Interviewer: What is the target, and where is the site?

Designer: It is CyaY, a bacterial iron-sulfur cluster assembly protein. The site spans several beta strands and nearby loops.

Interviewer: The target's sequence is: MNSHALDDSRYHTLADATFARIEQRLDDADLDFEVSGGVLTIEMDDGSKIILNRQPPVHEIWLAAKSGGFHFAWDGERWFSKRESASLDELLHRCIRLQGGPELGAP

The starting nanobody, numbered sequentially rather than by an antibody scheme, is: EVQLLESGGGLVQPGGSLRLSCAASGRLFDYYFSAWFRQAPGKERELVSEIFLGGRPNYADSVKGRFTISRDNSKNTLYLQMNSLKPEDTAVYYCNAAGQYSNSAGNYWGQGTLVTVSS

How are changes to the nanobody judged?

Designer: Every structure and outcome is computed, with nothing measured in a lab. Each candidate is compared with the template, the best design so far.

Interviewer: Glu50, in CDR2, touches and hydrogen-bonds to target His71. Does Glu50→Tyr raise, lower or preserve binding?

Designer: It raises predicted binding and joins the template. Tyr50 meets target Trp62 and His71, and the pose shifts, bringing binder Leu47 and Phe52 against Trp62 too. A ring probably suits this aromatic patch.

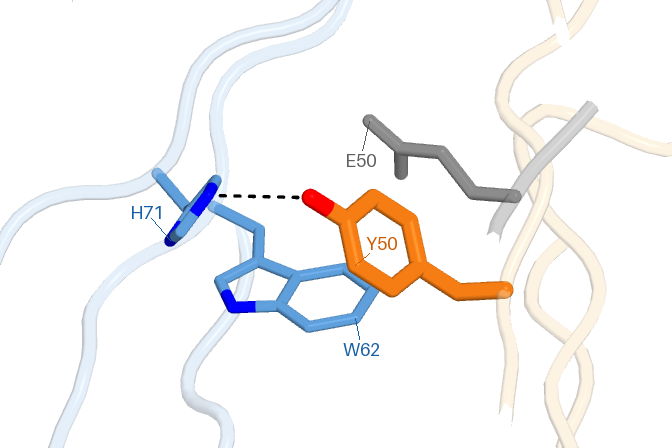
Glu50→Tyr beside target Trp62 and His71, with the old side chain gray, the new one orange and target residues blue. The close-ups each come from a single predicted structure, whose polar contacts are dashed; a bond that most other predictions lack is treated as absent in the text.

Interviewer: Phe52, also in CDR2, rests against target Trp62, Ala64 and Gly69. Would Phe52→Val leave binding unaffected?

Designer: No, predicted binding drops. Valine keeps only Gly69, and the pose shifts. It seems too short to span the patch.

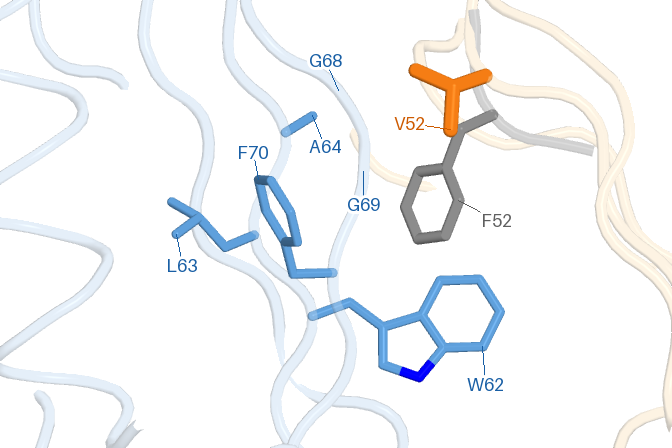
Phe52→Val beside target Trp62, Ala64 and Gly69.

Interviewer: Tyr32, in CDR1, lies against target Ile51. Is Tyr32→Leu an upgrade?

Designer: No, a large predicted downgrade. Leucine still meets Ile51, but the pose moves and binder Phe52 leaves target Trp62. Tyrosine may help seat the neighboring loops.

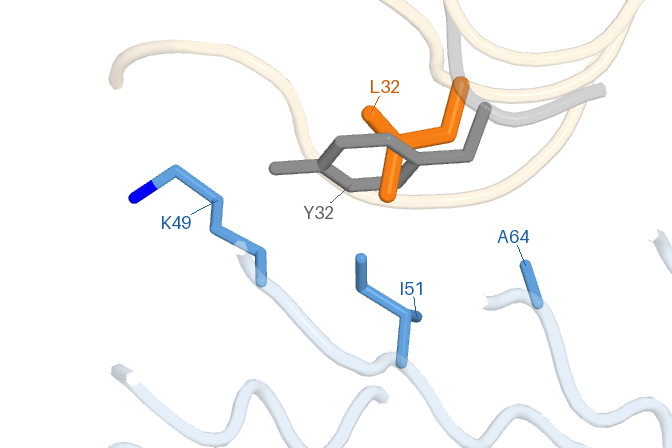
Tyr32→Leu beside target Lys49, Ile51 and Ala64.

Interviewer: Would Tyr32→Asp, at that same Ile51 contact, strengthen the grip?

Designer: No, the modelled grip weakens greatly, although aspartate touches target Ile51 and Ala64. A charge against these nonpolar side chains is probably costly.

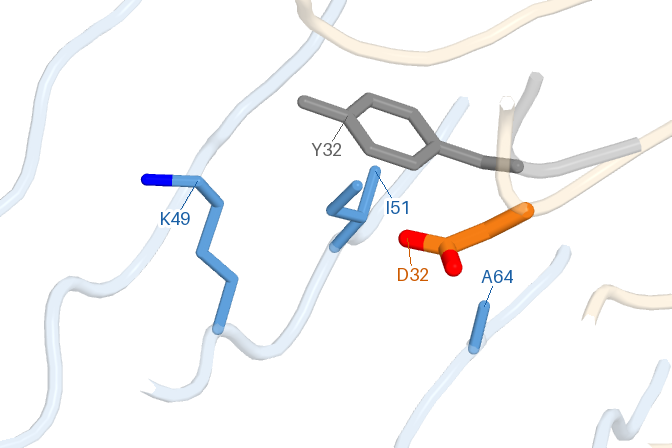
Tyr32→Asp beside target Lys49, Ile51 and Ala64.

Interviewer: Suppose Phe52→Ser replaces the ring lying on target Trp62, Ala64 and Gly69. Is that an upgrade?

Designer: No, a steep computed downgrade. In a shifted pose, binder Ser52 and Tyr50 both hydrogen-bond to the backbone of target Gly69. Those bonds apparently cannot replace the ring's packing.

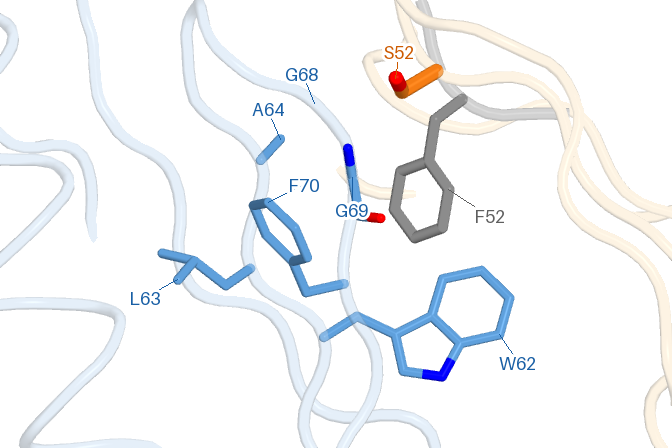
Phe52→Ser beside target Trp62, Ala64 and Gly69.

Interviewer: If Tyr32→Ile, at the contact with target Ile51, is the only difference from the template, does binding remain the same?

Designer: No, it is expected to decrease. Isoleucine only grazes Ile51, perhaps lacking tyrosine's reach.

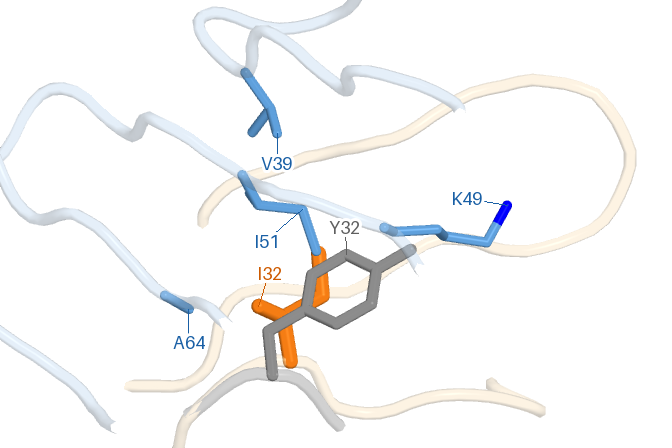
Tyr32→Ile beside target Val39, Lys49, Ile51 and Ala64.

Interviewer: What does Phe52→Leu do to binding, where the ring meets target Trp62, Ala64 and Gly69?

Designer: It lowers predicted binding sharply. Leucine settles on target Gly68 and Gly69, missing Trp62 and Ala64. Being hydrophobic seems insufficient here.

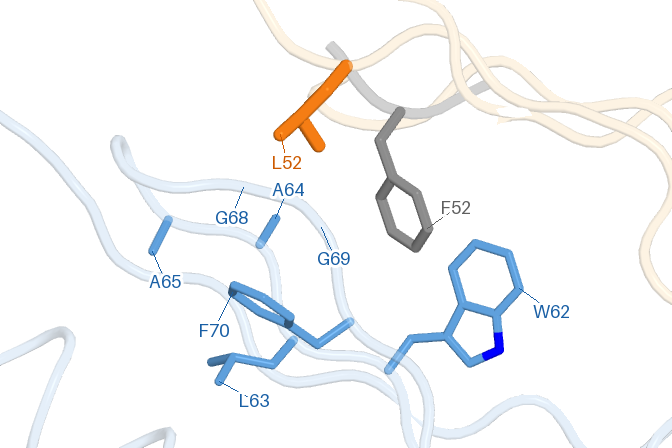
Phe52→Leu beside target Trp62, Ala64, Gly68 and Gly69.

Interviewer: Asn107, in CDR3, hydrogen-bonds to the backbone of target Arg54. Is binding unaffected by Asn107→Glu?

Designer: No, computed binding falls steeply. Glutamate leans on target Asn53 and loses that bond, possibly because it is longer and lacks asparagine's hydrogen-bond donor.

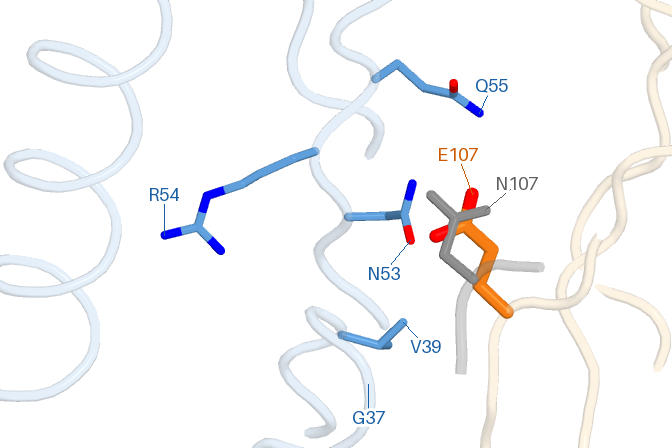
Asn107→Glu beside target Asn53, Arg54 and Gln55.

Interviewer: Gly106, in CDR3, just brushes target Ser36, Gly37 and Val39. Is Gly106→Pro an upgrade?

Designer: No, a large predicted downgrade, with no reliable pose to read contacts from. Proline's ring may forbid a backbone shape that glycine allows.

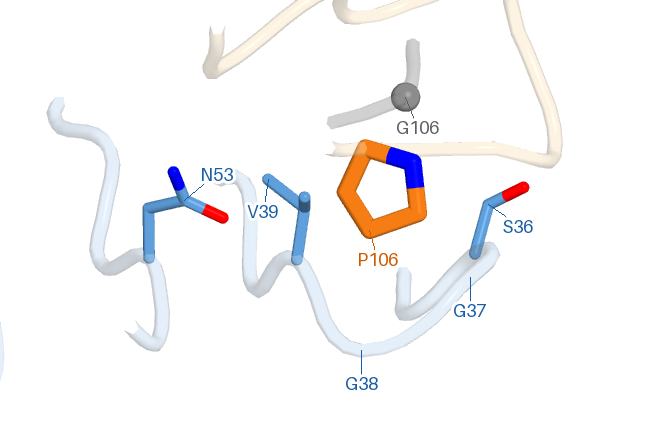
Gly106→Pro beside target Ser36, Gly37 and Val39.

Interviewer: Would Phe52→Thr strengthen the grip where phenylalanine covers target Trp62, Ala64 and Gly69?

Designer: No, the modelled grip is much weaker. Threonine merely skims target Gly68 and Gly69, and the pose shifts. The missing ring is again the likely cause.

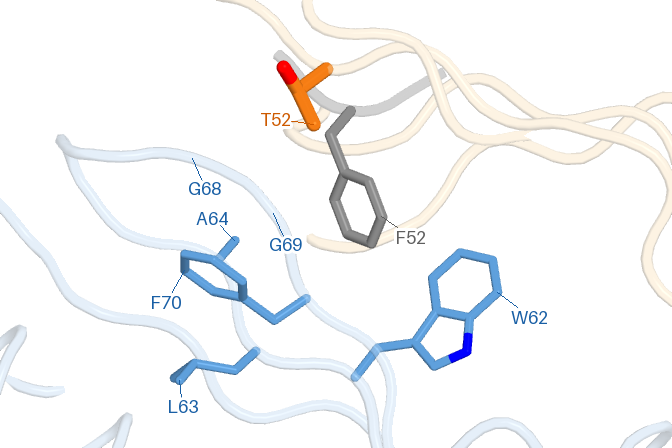
Phe52→Thr beside target Trp62, Ala64, Gly68 and Gly69.

Interviewer: Phe33, in CDR1, presses on target Asn53 and Trp62. Suppose someone swaps in Phe33→Asn. Is that an improvement?

Designer: No, predicted binding is far worse, and the nanobody's placement becomes uncertain. A small polar amide probably cannot replace the ring against Trp62.

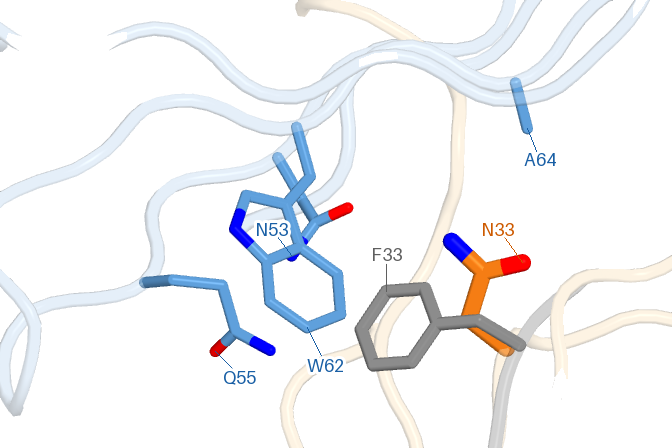
Phe33→Asn, laid onto the earlier design's pose, beside target Asn53 and Trp62.

Interviewer: With Tyr32→Phe alone, where tyrosine meets target Ile51, does binding stay the same?

Designer: No, it decreases greatly in the prediction. Phenylalanine touches target Ile51 and Ala64, but the pose shifts and binder Tyr50 and Phe52 both leave target Trp62. The hydroxyl seems to matter, though no contact shows why.

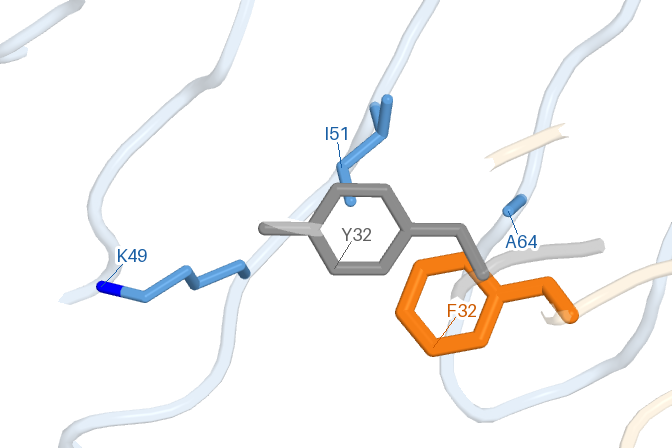
Tyr32→Phe beside target Lys49, Ile51 and Ala64.

Interviewer: Gly106 lightly touches target Ser36, Gly37 and Val39. Does Gly106→Leu raise, lower or preserve binding?

Designer: It lowers predicted binding. Leucine only grazes Ser36 and Val39, and binder Ala105 loses its backbone hydrogen bond to Ser36. A side chain here may strain the loop.

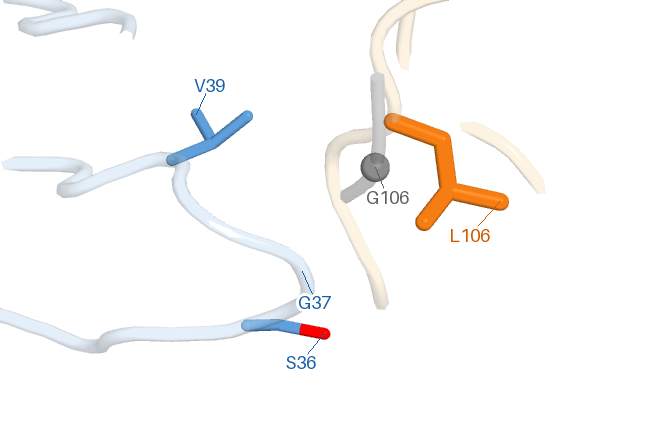
Gly106→Leu beside target Ser36, Gly37 and Val39.

Interviewer: Would Gly106→Thr, at those same light contacts, leave binding unaffected?

Designer: No, expected binding drops. Threonine also skims target Ser36 and Val39, and the same bond goes. Glycine's backbone freedom plausibly matters.

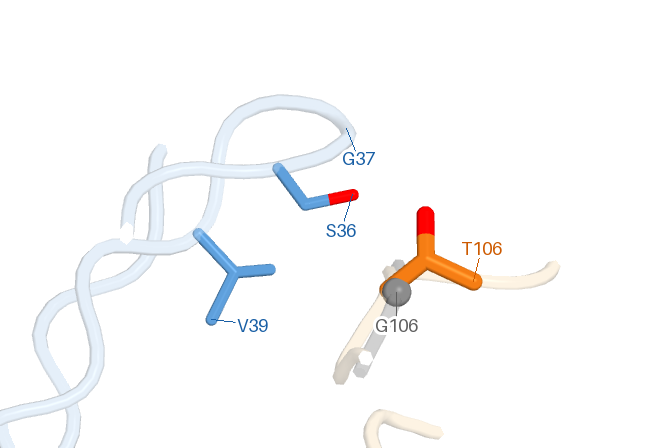
Gly106→Thr beside target Ser36, Gly37 and Val39.

Interviewer: Is Tyr32→Asn, replacing the ring against target Ile51, an upgrade?

Designer: No, a predicted downgrade. Asparagine finds no lasting contact. Binder Gln100 gains a hydrogen bond to target Thr41, apparently too little compensation.

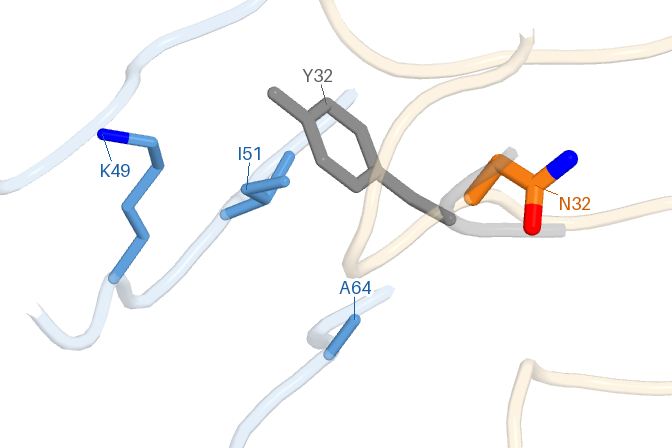
Tyr32→Asn beside target Lys49, Ile51 and Ala64.

Interviewer: Gly99, in CDR3, has no consistent contact with the target. Would Gly99→Ala strengthen the grip?

Designer: Yes, it strengthens modelled binding and enters the template. The contacts don't explain this: alanine has no steady partner either, and binder Ala105 loses its bond to target Ser36, so that bond seems dispensable. Alanine might stiffen the loop helpfully.

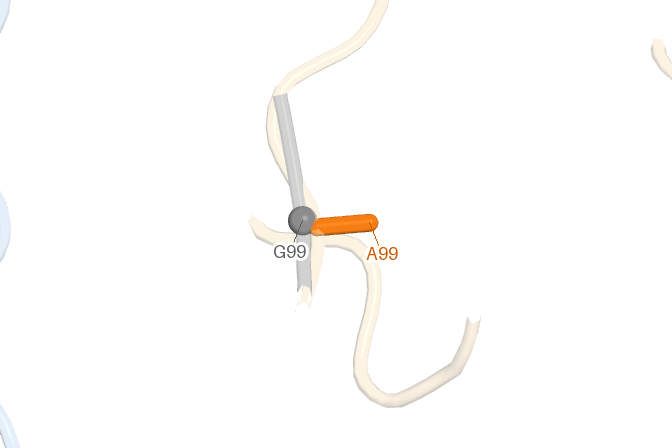
Gly99→Ala, with no target residue close enough to draw.

Interviewer: Phe52 still lies on target Trp62, Ala64 and Gly69. Suppose the candidate carries Phe52→Lys. Is that an upgrade?

Designer: No, a large computed downgrade. Lysine touches target Gly68 and Gly69 and hydrogen-bonds to the backbone of target Ala65, while binder Tyr50 loses a hydrogen bond to target His71. A flexible, charged chain seems a poor substitute for the ring.

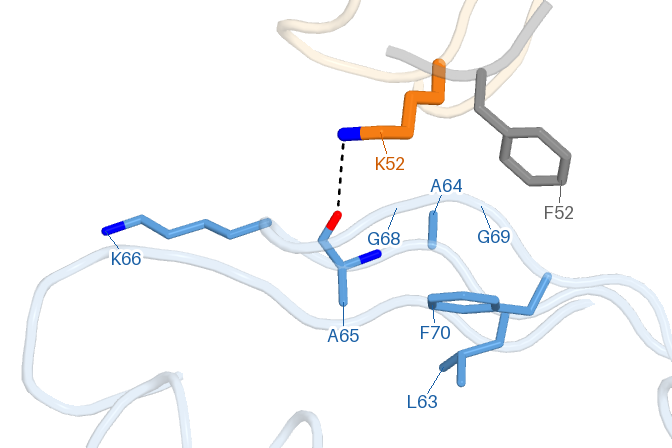
Phe52→Lys beside target Ala65, Gly68 and Gly69.

Interviewer: Ala105, in CDR3, touches target Val39. If Ala105→Ile is the only difference from the template, does binding remain the same?

Designer: No, predicted binding increases, and the change is kept. Ile105 meets target Lys49 and Ile51 instead, probably covering more nonpolar surface. Binder Tyr32 also gains target Lys49, and binder Leu53 reaches target Lys66.

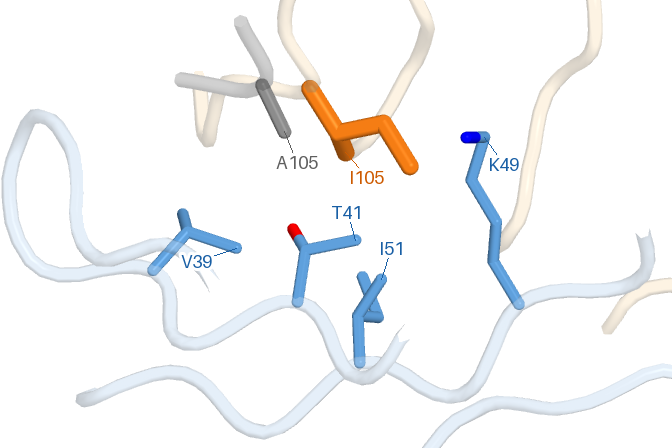
Ala105→Ile beside target Val39, Lys49 and Ile51.

Interviewer: Which candidate is best overall?

Designer: The one combining Glu50→Tyr, Gly99→Ala and Ala105→Ile. It is predicted to bind far better than the start, with a confidently modelled interface. Its sequence is: EVQLLESGGGLVQPGGSLRLSCAASGRLFDYYFSAWFRQAPGKERELVSYIFLGGRPNYADSVKGRFTISRDNSKNTLYLQMNSLKPEDTAVYYCNAAAQYSNSIGNYWGQGTLVTVSS

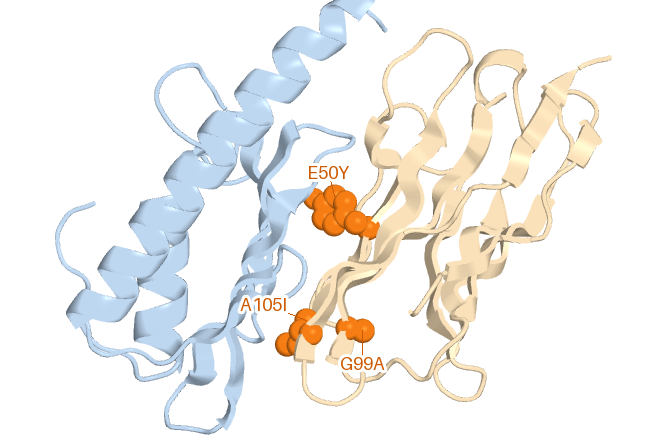
The final complex, with the target pale blue, the binder pale orange and side chains that differ from the start as orange spheres.

Interviewer: What does this target want from a binder?

Designer: The predictions favor aromatic rings around target Trp62: binder Phe33, Phe52 and Tyr50, which also hydrogen-bonds to target His71. Against target Lys49 and Ile51, they favor tyrosine specifically at binder position 32 and the larger nonpolar isoleucine at 105. Elsewhere in CDR3, they prefer alanine at 99, glycine at 106 and asparagine at 107, which bonds to target Gln55 and the Arg54 backbone. Framework residues Phe37, Arg45, Leu47 and Trp109 cover target Pro57, Val58 and Trp62, though no candidate tests them.

The predictions disfavor trading the rings at binder positions 32, 33 and 52 for nonaromatic side chains, even when new hydrogen bonds appear. They also count against removing Tyr32's hydroxyl, putting glutamate at 107 or replacing Gly106, especially with proline.